# Fitting a nanobody to arsenate reductase

The surface this nanobody covers on arsenate reductase, from a Saprospirales bacterium, has two neighbouring parts. One is a glycine-rich loop flanked by helices bearing acidic side chains. The other is an exposed strand with another helix beside it.

Target sequence: MNKIFYLSTCDTCKRILKEVQPNESIDLQDIKKLHITAAELDAIHEMVGGSYEDLMNKRARIYKLEGLKEKCLTEDNIKGWILKEYSMLKRPLAIIDGEVFTGNSKVTVADLKAKLSK

Starting nanobody: EVQLQASGGGLVQAGGSLRLSCAASGRTYSIKPMAWFRQAPGKEREFVTAIGYDGSRTSYTDSVKGRFTISRDNAKNTVYLEMNSLKPEDTAVYYCATQNPGRGGPWDIEESYAYWGQGTQVTVSS

Here is the predicted structure of the unmutated complex.
Amino acid sequence: MNKIFYLSTCDTCKRILKEVQPNESIDLQDIKKLHITAAELDAIHEMVGGSYEDLMNKRARIYKLEGLKEKCLTEDNIKGWILKEYSMLKRPLAIIDGEVFTGNSKVTVADLKAKLSK
Amino acid sequence: EVQLQASGGGLVQAGGSLRLSCAASGRTYSIKPMAWFRQAPGKEREFVTAIGYDGSRTSYTDSVKGRFTISRDNAKNTVYLEMNSLKPEDTAVYYCATQNPGRGGPWDIEESYAYWGQGTQVTVSS
Repeated sequence: MNKIFYLSTCDTCKRILKEVQPNESIDLQDIKKLHITAAELDAIHEMVGGSYEDLMNKRARIYKLEGLKEKCLTEDNIKGWILKEYSMLKRPLAIIDGEVFTGNSKVTVADLKAKLSK
Repeated sequence: EVQLQASGGGLVQAGGSLRLSCAASGRTYSIKPMAWFRQAPGKEREFVTAIGYDGSRTSYTDSVKGRFTISRDNAKNTVYLEMNSLKPEDTAVYYCATQNPGRGGPWDIEESYAYWGQGTQVTVSS
């Protein structure tokens, strides 16, 4: 799986995609048009080896509106929120040659750019 | 930042046992996969074993399968490596490592890990 999940209405995602310059072999998937499936999320979670929380966008409006910071979310709860609400997926989410790069931190973006440049 | 402290190394005769510990701490610590790598004198650092965030998934390099057991205690933020049936070839500095938040990858490559402990020496005499 060589894929980047992104959000087309997110200026930060678009800026990052221009910066890292994925080639034609990388599948770009707009989560607004086609959200991540449970099977895809589970596969990525297995690759990361960390909590589903690592893939959750805690800056999403729904995260605040539902008071999720104050709740004790189980792994199933977190997975459910991500699948239900595309805005809850941390993005961009890149899977390149078995490596996962999630979010917009400077370090993560630099690592993704280096990975794509080989 | 995350700080990793590896301990428990020492000198042991072949066939003996040691238990290594890797304690994690830091301002923004979160529970992540943890790995052990080792570096013998004059060699490149190599993967030994790794454990997932909840302990349910483990991986071992072939040369240590059946002899080494990785485990973790998330209440103590500590990962353990039980090393049994030690061989002179196991002599190395053992480093624990963990990943950046939002990063994942193959557990057996160094590039998957951003935070590294200082290492603990294991010496196995023949």

At the start, the binder's CDR1 and CDR2 loops sit around target G49, G50 and S51, while CDR3 runs along the target strand from E99 to T102. Numbering is sequential along each chain and follows no antibody scheme.

All structures and changes in binding described here are computed predictions, and none has been checked by experiment. Each design mutates the parent sequence, meaning the best binder so far.

## 1. What does Y53S do in CDR2?

Prediction: Y53S scores below the parent sequence. Binder Y53 lies against target H45, G49, G50, S51 and E75, hydrogen bonding to E75 and, through its backbone, to G49. Serine is probably too short to span this patch, though the model cannot place the variant reliably.

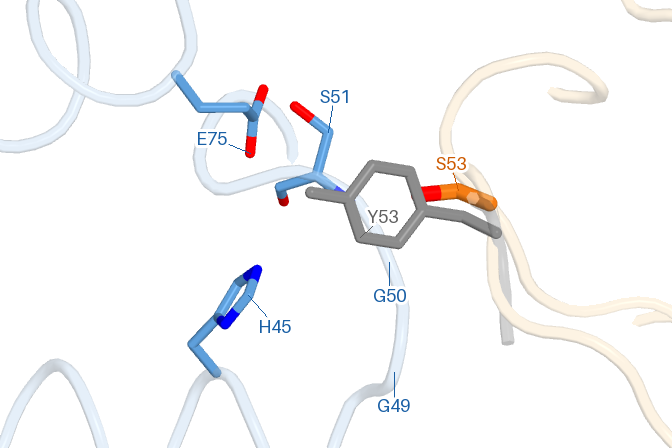
Y53S near target H45, G49 and E75, with the old side chain gray, the new one orange and target residues blue. The close-ups each come from a single predicted structure, whose polar contacts are dashed; some don't hold up in repeat predictions, and the text doesn't count them.

## 2. How do Y53N and G102N fare together?

Prediction: The pair underperforms badly in silico. It removes the binder's tyrosine ring and alters a CDR3 glycine whose backbone hydrogen bonds to target T102. No dependable pose emerges, and either mutation could be responsible.

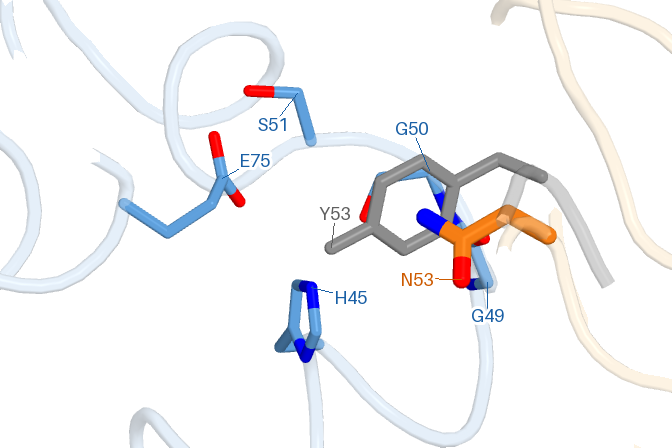
Y53N beside target H45, G49, S51 and E75.

## 3. What happens with P33D in CDR1?

Prediction: By the model, this design is far less likely to bind. Binder P33 rests on target G49, whereas the aspartate's placement is uncertain. Burying a charge against a glycine, with nothing to compensate for it, is plausibly costly.

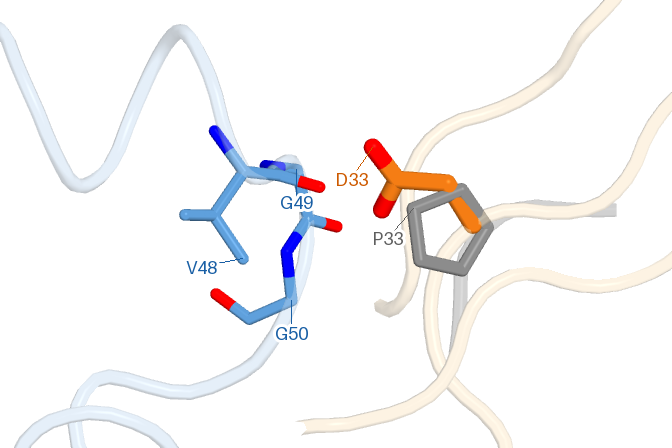
P33D overlaid on the earlier pose, near target V48, G49 and G50.

## 4. What does G52N change in CDR2?

Prediction: G52N scores above the parent sequence and is carried forward. The binder's glycine only grazes target G49, while asparagine packs against it. A modest side chain appears to fill spare room beside the target loop.

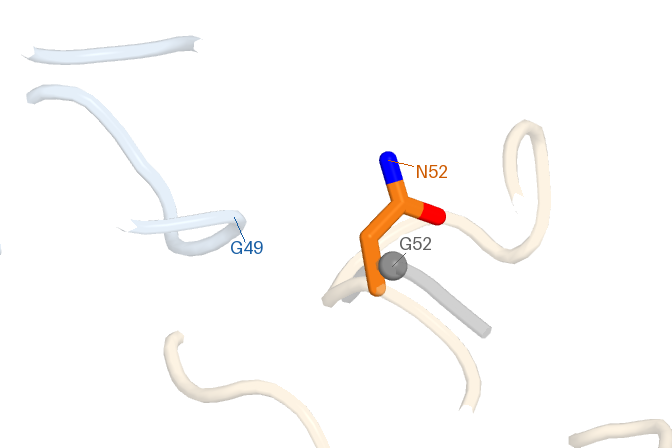
G52N next to target G49.

## 5. How does CDR3 respond to R103N?

Prediction: The design scores far below the parent sequence. Binder R103 forms salt bridges with target E99 and D111 and lies against F101. The variant has no reliable pose, but asparagine lacks both the charge and the reach, which likely explains the drop.

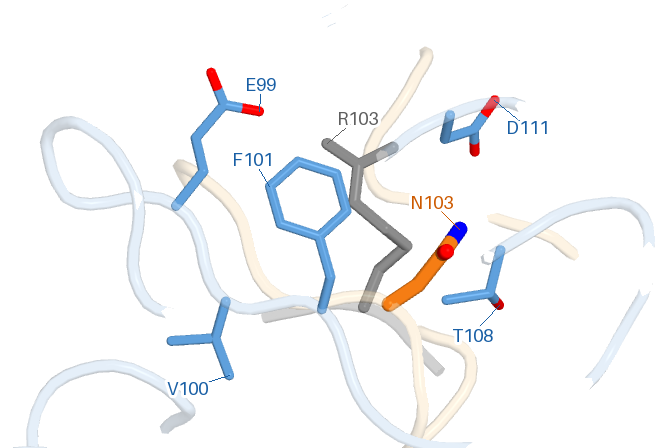
R103N overlaid on the earlier pose, near target E99, F101 and D111.

## 6. What comes of G102E?

Prediction: G102E scores about level with the parent sequence and is not kept. The glutamate preserves the backbone hydrogen bond to target T102, packs against target G103 and T108, and hydrogen bonds to S105 and T108. These additions bring no clear gain, perhaps because stripping water from a carboxylate offsets them.

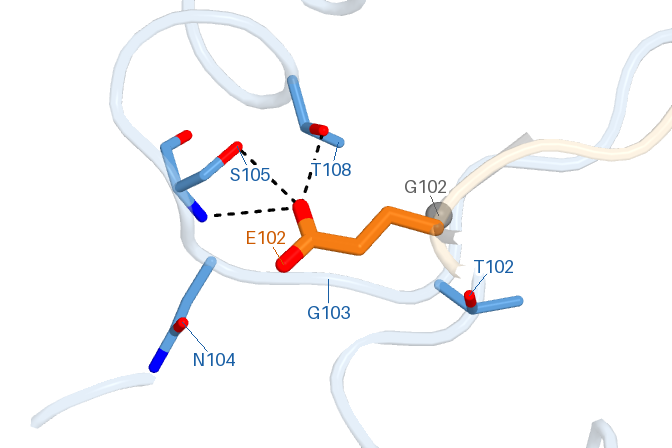
G102E among target T102, G103, S105 and T108.

## 7. What do I31M and Y53W do together?

Prediction: They underperform by a wide margin in silico. Binder I31, in CDR1, has packing and a backbone hydrogen bond with target S51, while methionine only brushes the loop. Tryptophan gains a hydrogen bond to the target G50 backbone but loses tyrosine's contact with H45 and its hydrogen bond to E75. The losses at either position could matter.

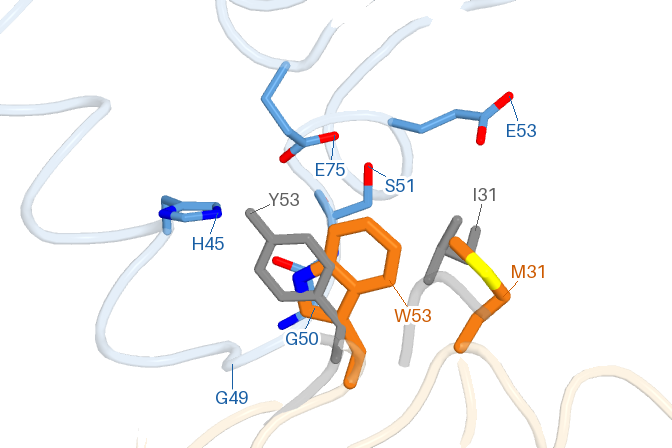
Y53W and I31M near target H45, G50, S51 and E75.

## 8. How does P33A fare with I109V?

Prediction: The model makes this pair much less likely to bind. Alanine hardly reaches target G49, where proline was seated, and valine in CDR3 gives up isoleucine's contact with target E99. Both mutations shrink a side chain, so lost packing is a reasonable explanation.

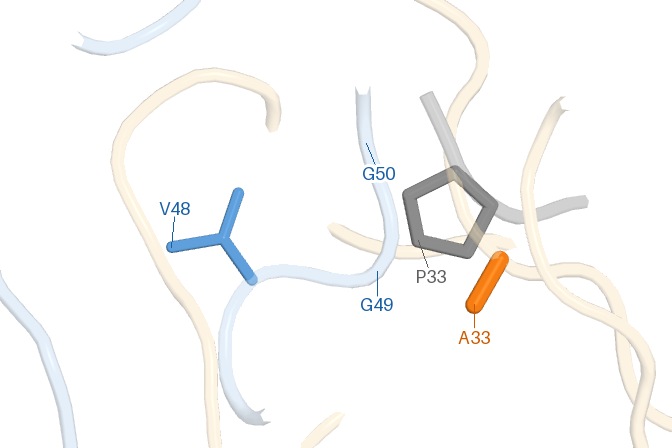
P33A beside target V48, G49 and G50.

## 9. What follows from N52H and Y53I?

Prediction: The design scores far below the parent sequence. Both original binder residues press on target G49, and the tyrosine also reaches H45 and E75. Isoleucine cannot replace the ring or its hydroxyl, but without a trustworthy pose, its effect and histidine's remain unclear.

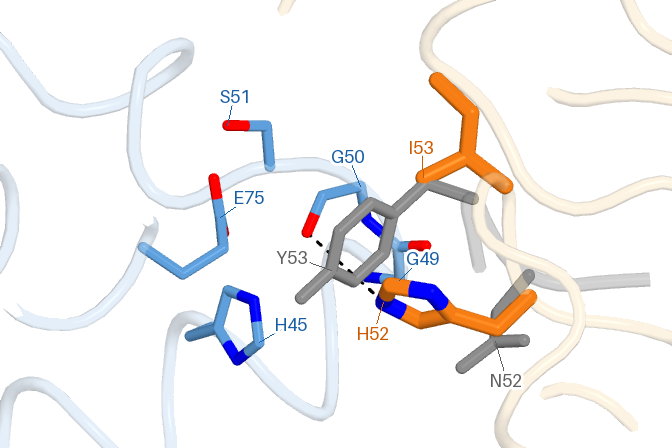
Y53I and N52H near target H45, G49 and E75.

## 10. What do G104M and I109K do in CDR3?

Prediction: In silico performance is essentially unchanged, and the parent sequence stays. Methionine retains glycine's backbone hydrogen bond to target V100 and adds packing on V48, while binder R103 gains packing on target D111. Lysine loses isoleucine's contact with target E99, so gains and losses may cancel.

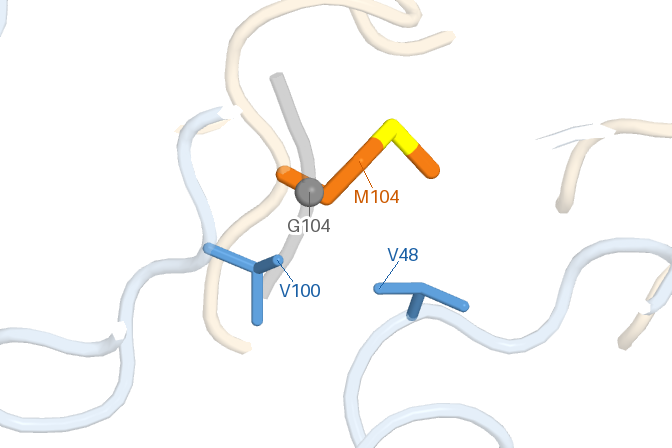
G104M with target V48 and V100.

## 11. How do P33Y and G105D combine?

Prediction: Binding is far less likely, by the model. In the parent sequence, P33 meets target G49, and G105 shares a backbone hydrogen bond with target M47. The variant cannot be placed with confidence, though added bulk or a negative charge on this acidic surface could be at fault.

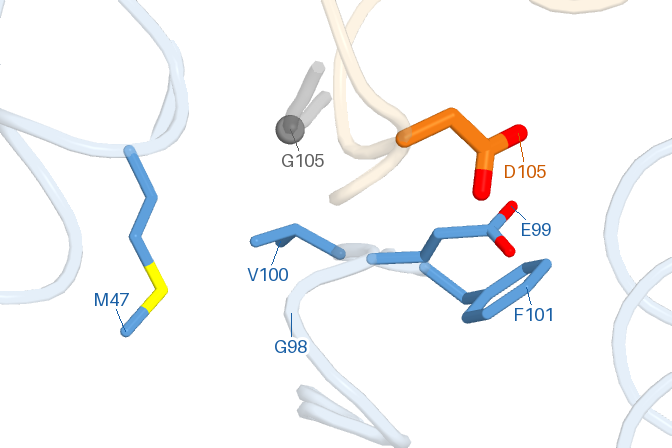
G105D overlaid on the earlier pose, near target M47, E99 and V100.

## 12. What happens with K32P and P33V?

Prediction: This pair strongly outperforms the parent sequence in silico and replaces it. Binder K32 gives up its salt bridge to target D54 for a proline that only skims the surface, while V33 maintains the packing on target G49. Elsewhere, binder Y53 gains a hydrogen bond to target H45, and binder R57 settles against target E46. Shifting the proline may reshape CDR1 and help seat CDR2, but neither mutation can be credited alone.

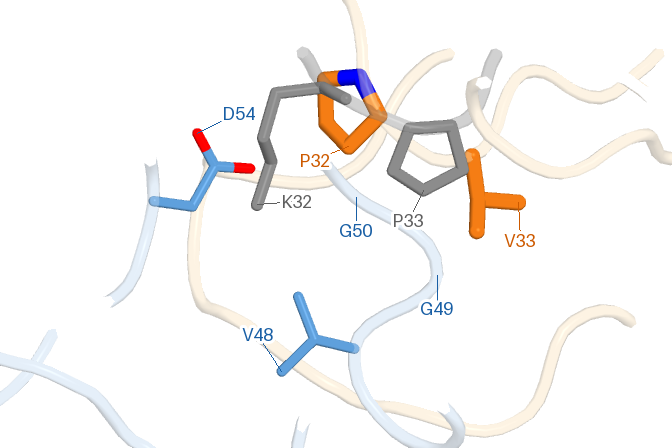
P33V and K32P near target G49, G50 and D54.

## 13. What comes of R57K, G102V and R103F?

Prediction: The trio scores far below the parent sequence. Binder R57 and R103 form salt bridges with target E46 and E99 respectively, and binder G102 hydrogen bonds to target T102. No reliable pose is found. Losing the charge at 103 would fit the R103N result, although all three mutations may contribute.

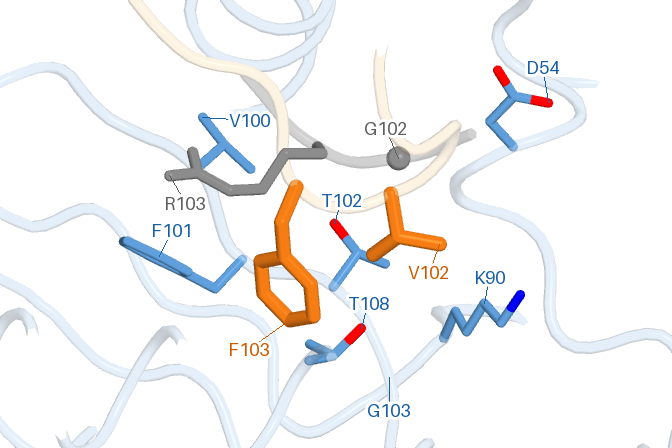
G102V and R103F overlaid on the earlier pose, near target V100, F101 and T102.

## 14. What does R57F do in CDR2?

Prediction: R57F underperforms in silico. The arginine holds target E46 through a salt bridge, packing and a hydrogen bond to its backbone. Phenylalanine makes no lasting contact, suggesting that this site favors a long, positively charged hydrogen bond donor.

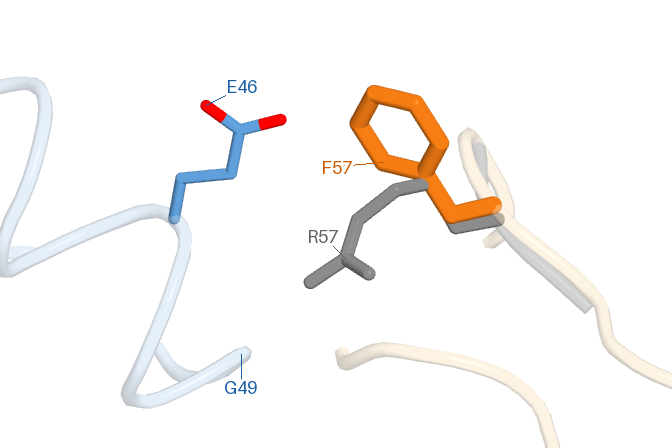
R57F near target E46 and G49.

## 15. How does N52Y fare?

Prediction: N52Y is much less likely to bind, by the model. Binder N52 fits against target G49, whereas the tyrosine variant has no settled placement. The space that accepts asparagine may be too tight for an aromatic ring.

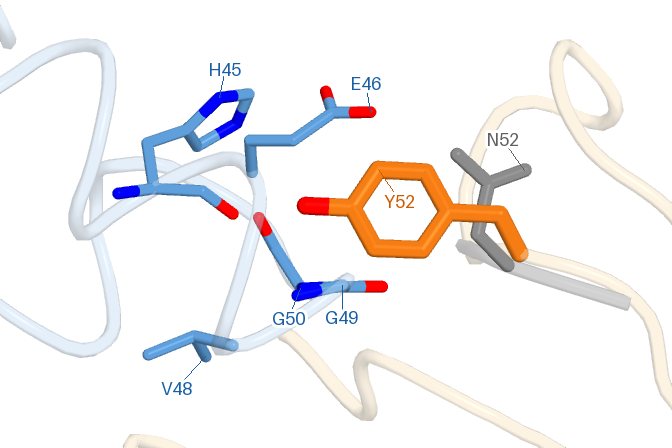
N52Y overlaid on the earlier pose, near target H45, E46 and G49.

## 16. What do S30N, Q99V and N100E do together?

Prediction: They score above the parent sequence, and all three are kept. The original residues make only glancing contact. Now binder N30 hydrogen bonds to target E53, and binder E100 hydrogen bonds to target S105 and rests on V107. Binder V99 has no stable contact, while binder R103 regains its salt bridge to target D111. The added polar contacts probably help, though no single mutation is isolated.

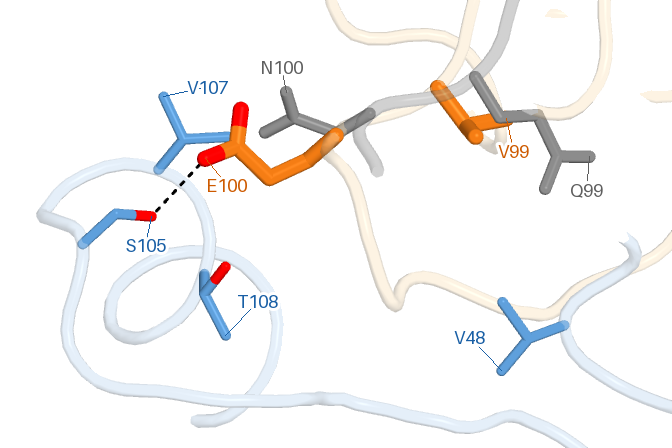
N100E and Q99V near target V48, S105, V107 and T108.

## 17. What does G102L change?

Prediction: G102L underperforms sharply in silico. Leucine keeps backbone hydrogen bonding to target T102 and adds packing on D54 and T102. However, binder E100 loses target S105 and V107, and binder Y53 loses its hydrogen bond to target H45. Glutamate is tolerated here in an earlier parent sequence, so leucine's branched, nonpolar shape may be more disruptive than size alone.

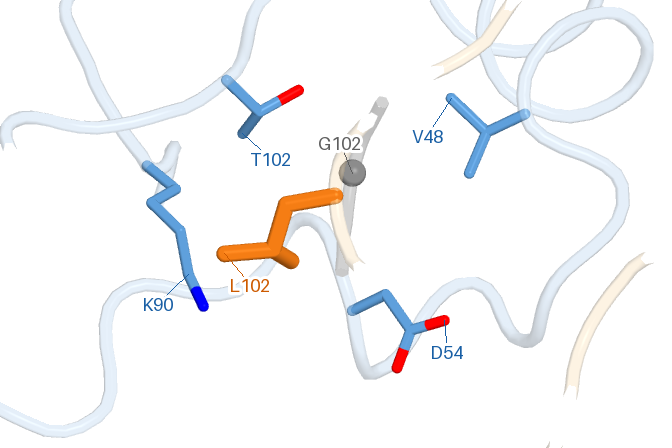
G102L among target V48, D54, K90 and T102.

## What does this target want from a binder?

The best sequence is design 16, which carries S30N, K32P, P33V, G52N, Q99V and N100E. It scores far above the starting nanobody, and its interface is predicted with confidence.

Final nanobody: EVQLQASGGGLVQAGGSLRLSCAASGRTYNIPVMAWFRQAPGKEREFVTAINYDGSRTSYTDSVKGRFTISRDNAKNTVYLEMNSLKPEDTAVYYCATVEPGRGGPWDIEESYAYWGQGTQVTVSS

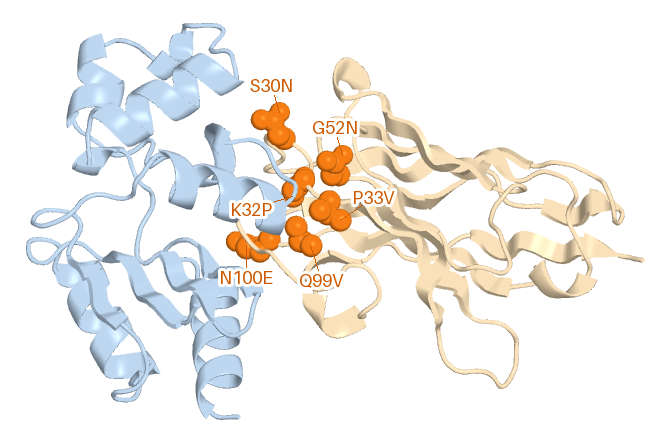
The final complex, with the target pale blue, the binder pale orange and side chains that differ from the start as orange spheres.

Around target G49, the predictions favor a close fit from compact, uncharged binder residues: asparagine at 52, and valine at 33 paired with proline at 32. They also favor tyrosine at binder position 53, where it covers the loop and hydrogen bonds to target H45 and E75.

The target's acidic side chains suit arginine, with binder R57 meeting E46 and binder R103 meeting E99 and D111. Binder positions 102 and 104 hold the target strand through their backbones, and glycine suffices at both. Polar residues at binder positions 30 and 100 extend the interface to target E53 and S105.

The predictions argue against replacing the binder's Y53, R57 or R103, and against aspartate at 33, tyrosine at 52 or leucine at 102. They favor new contacts that leave the tyrosine and both arginines seated.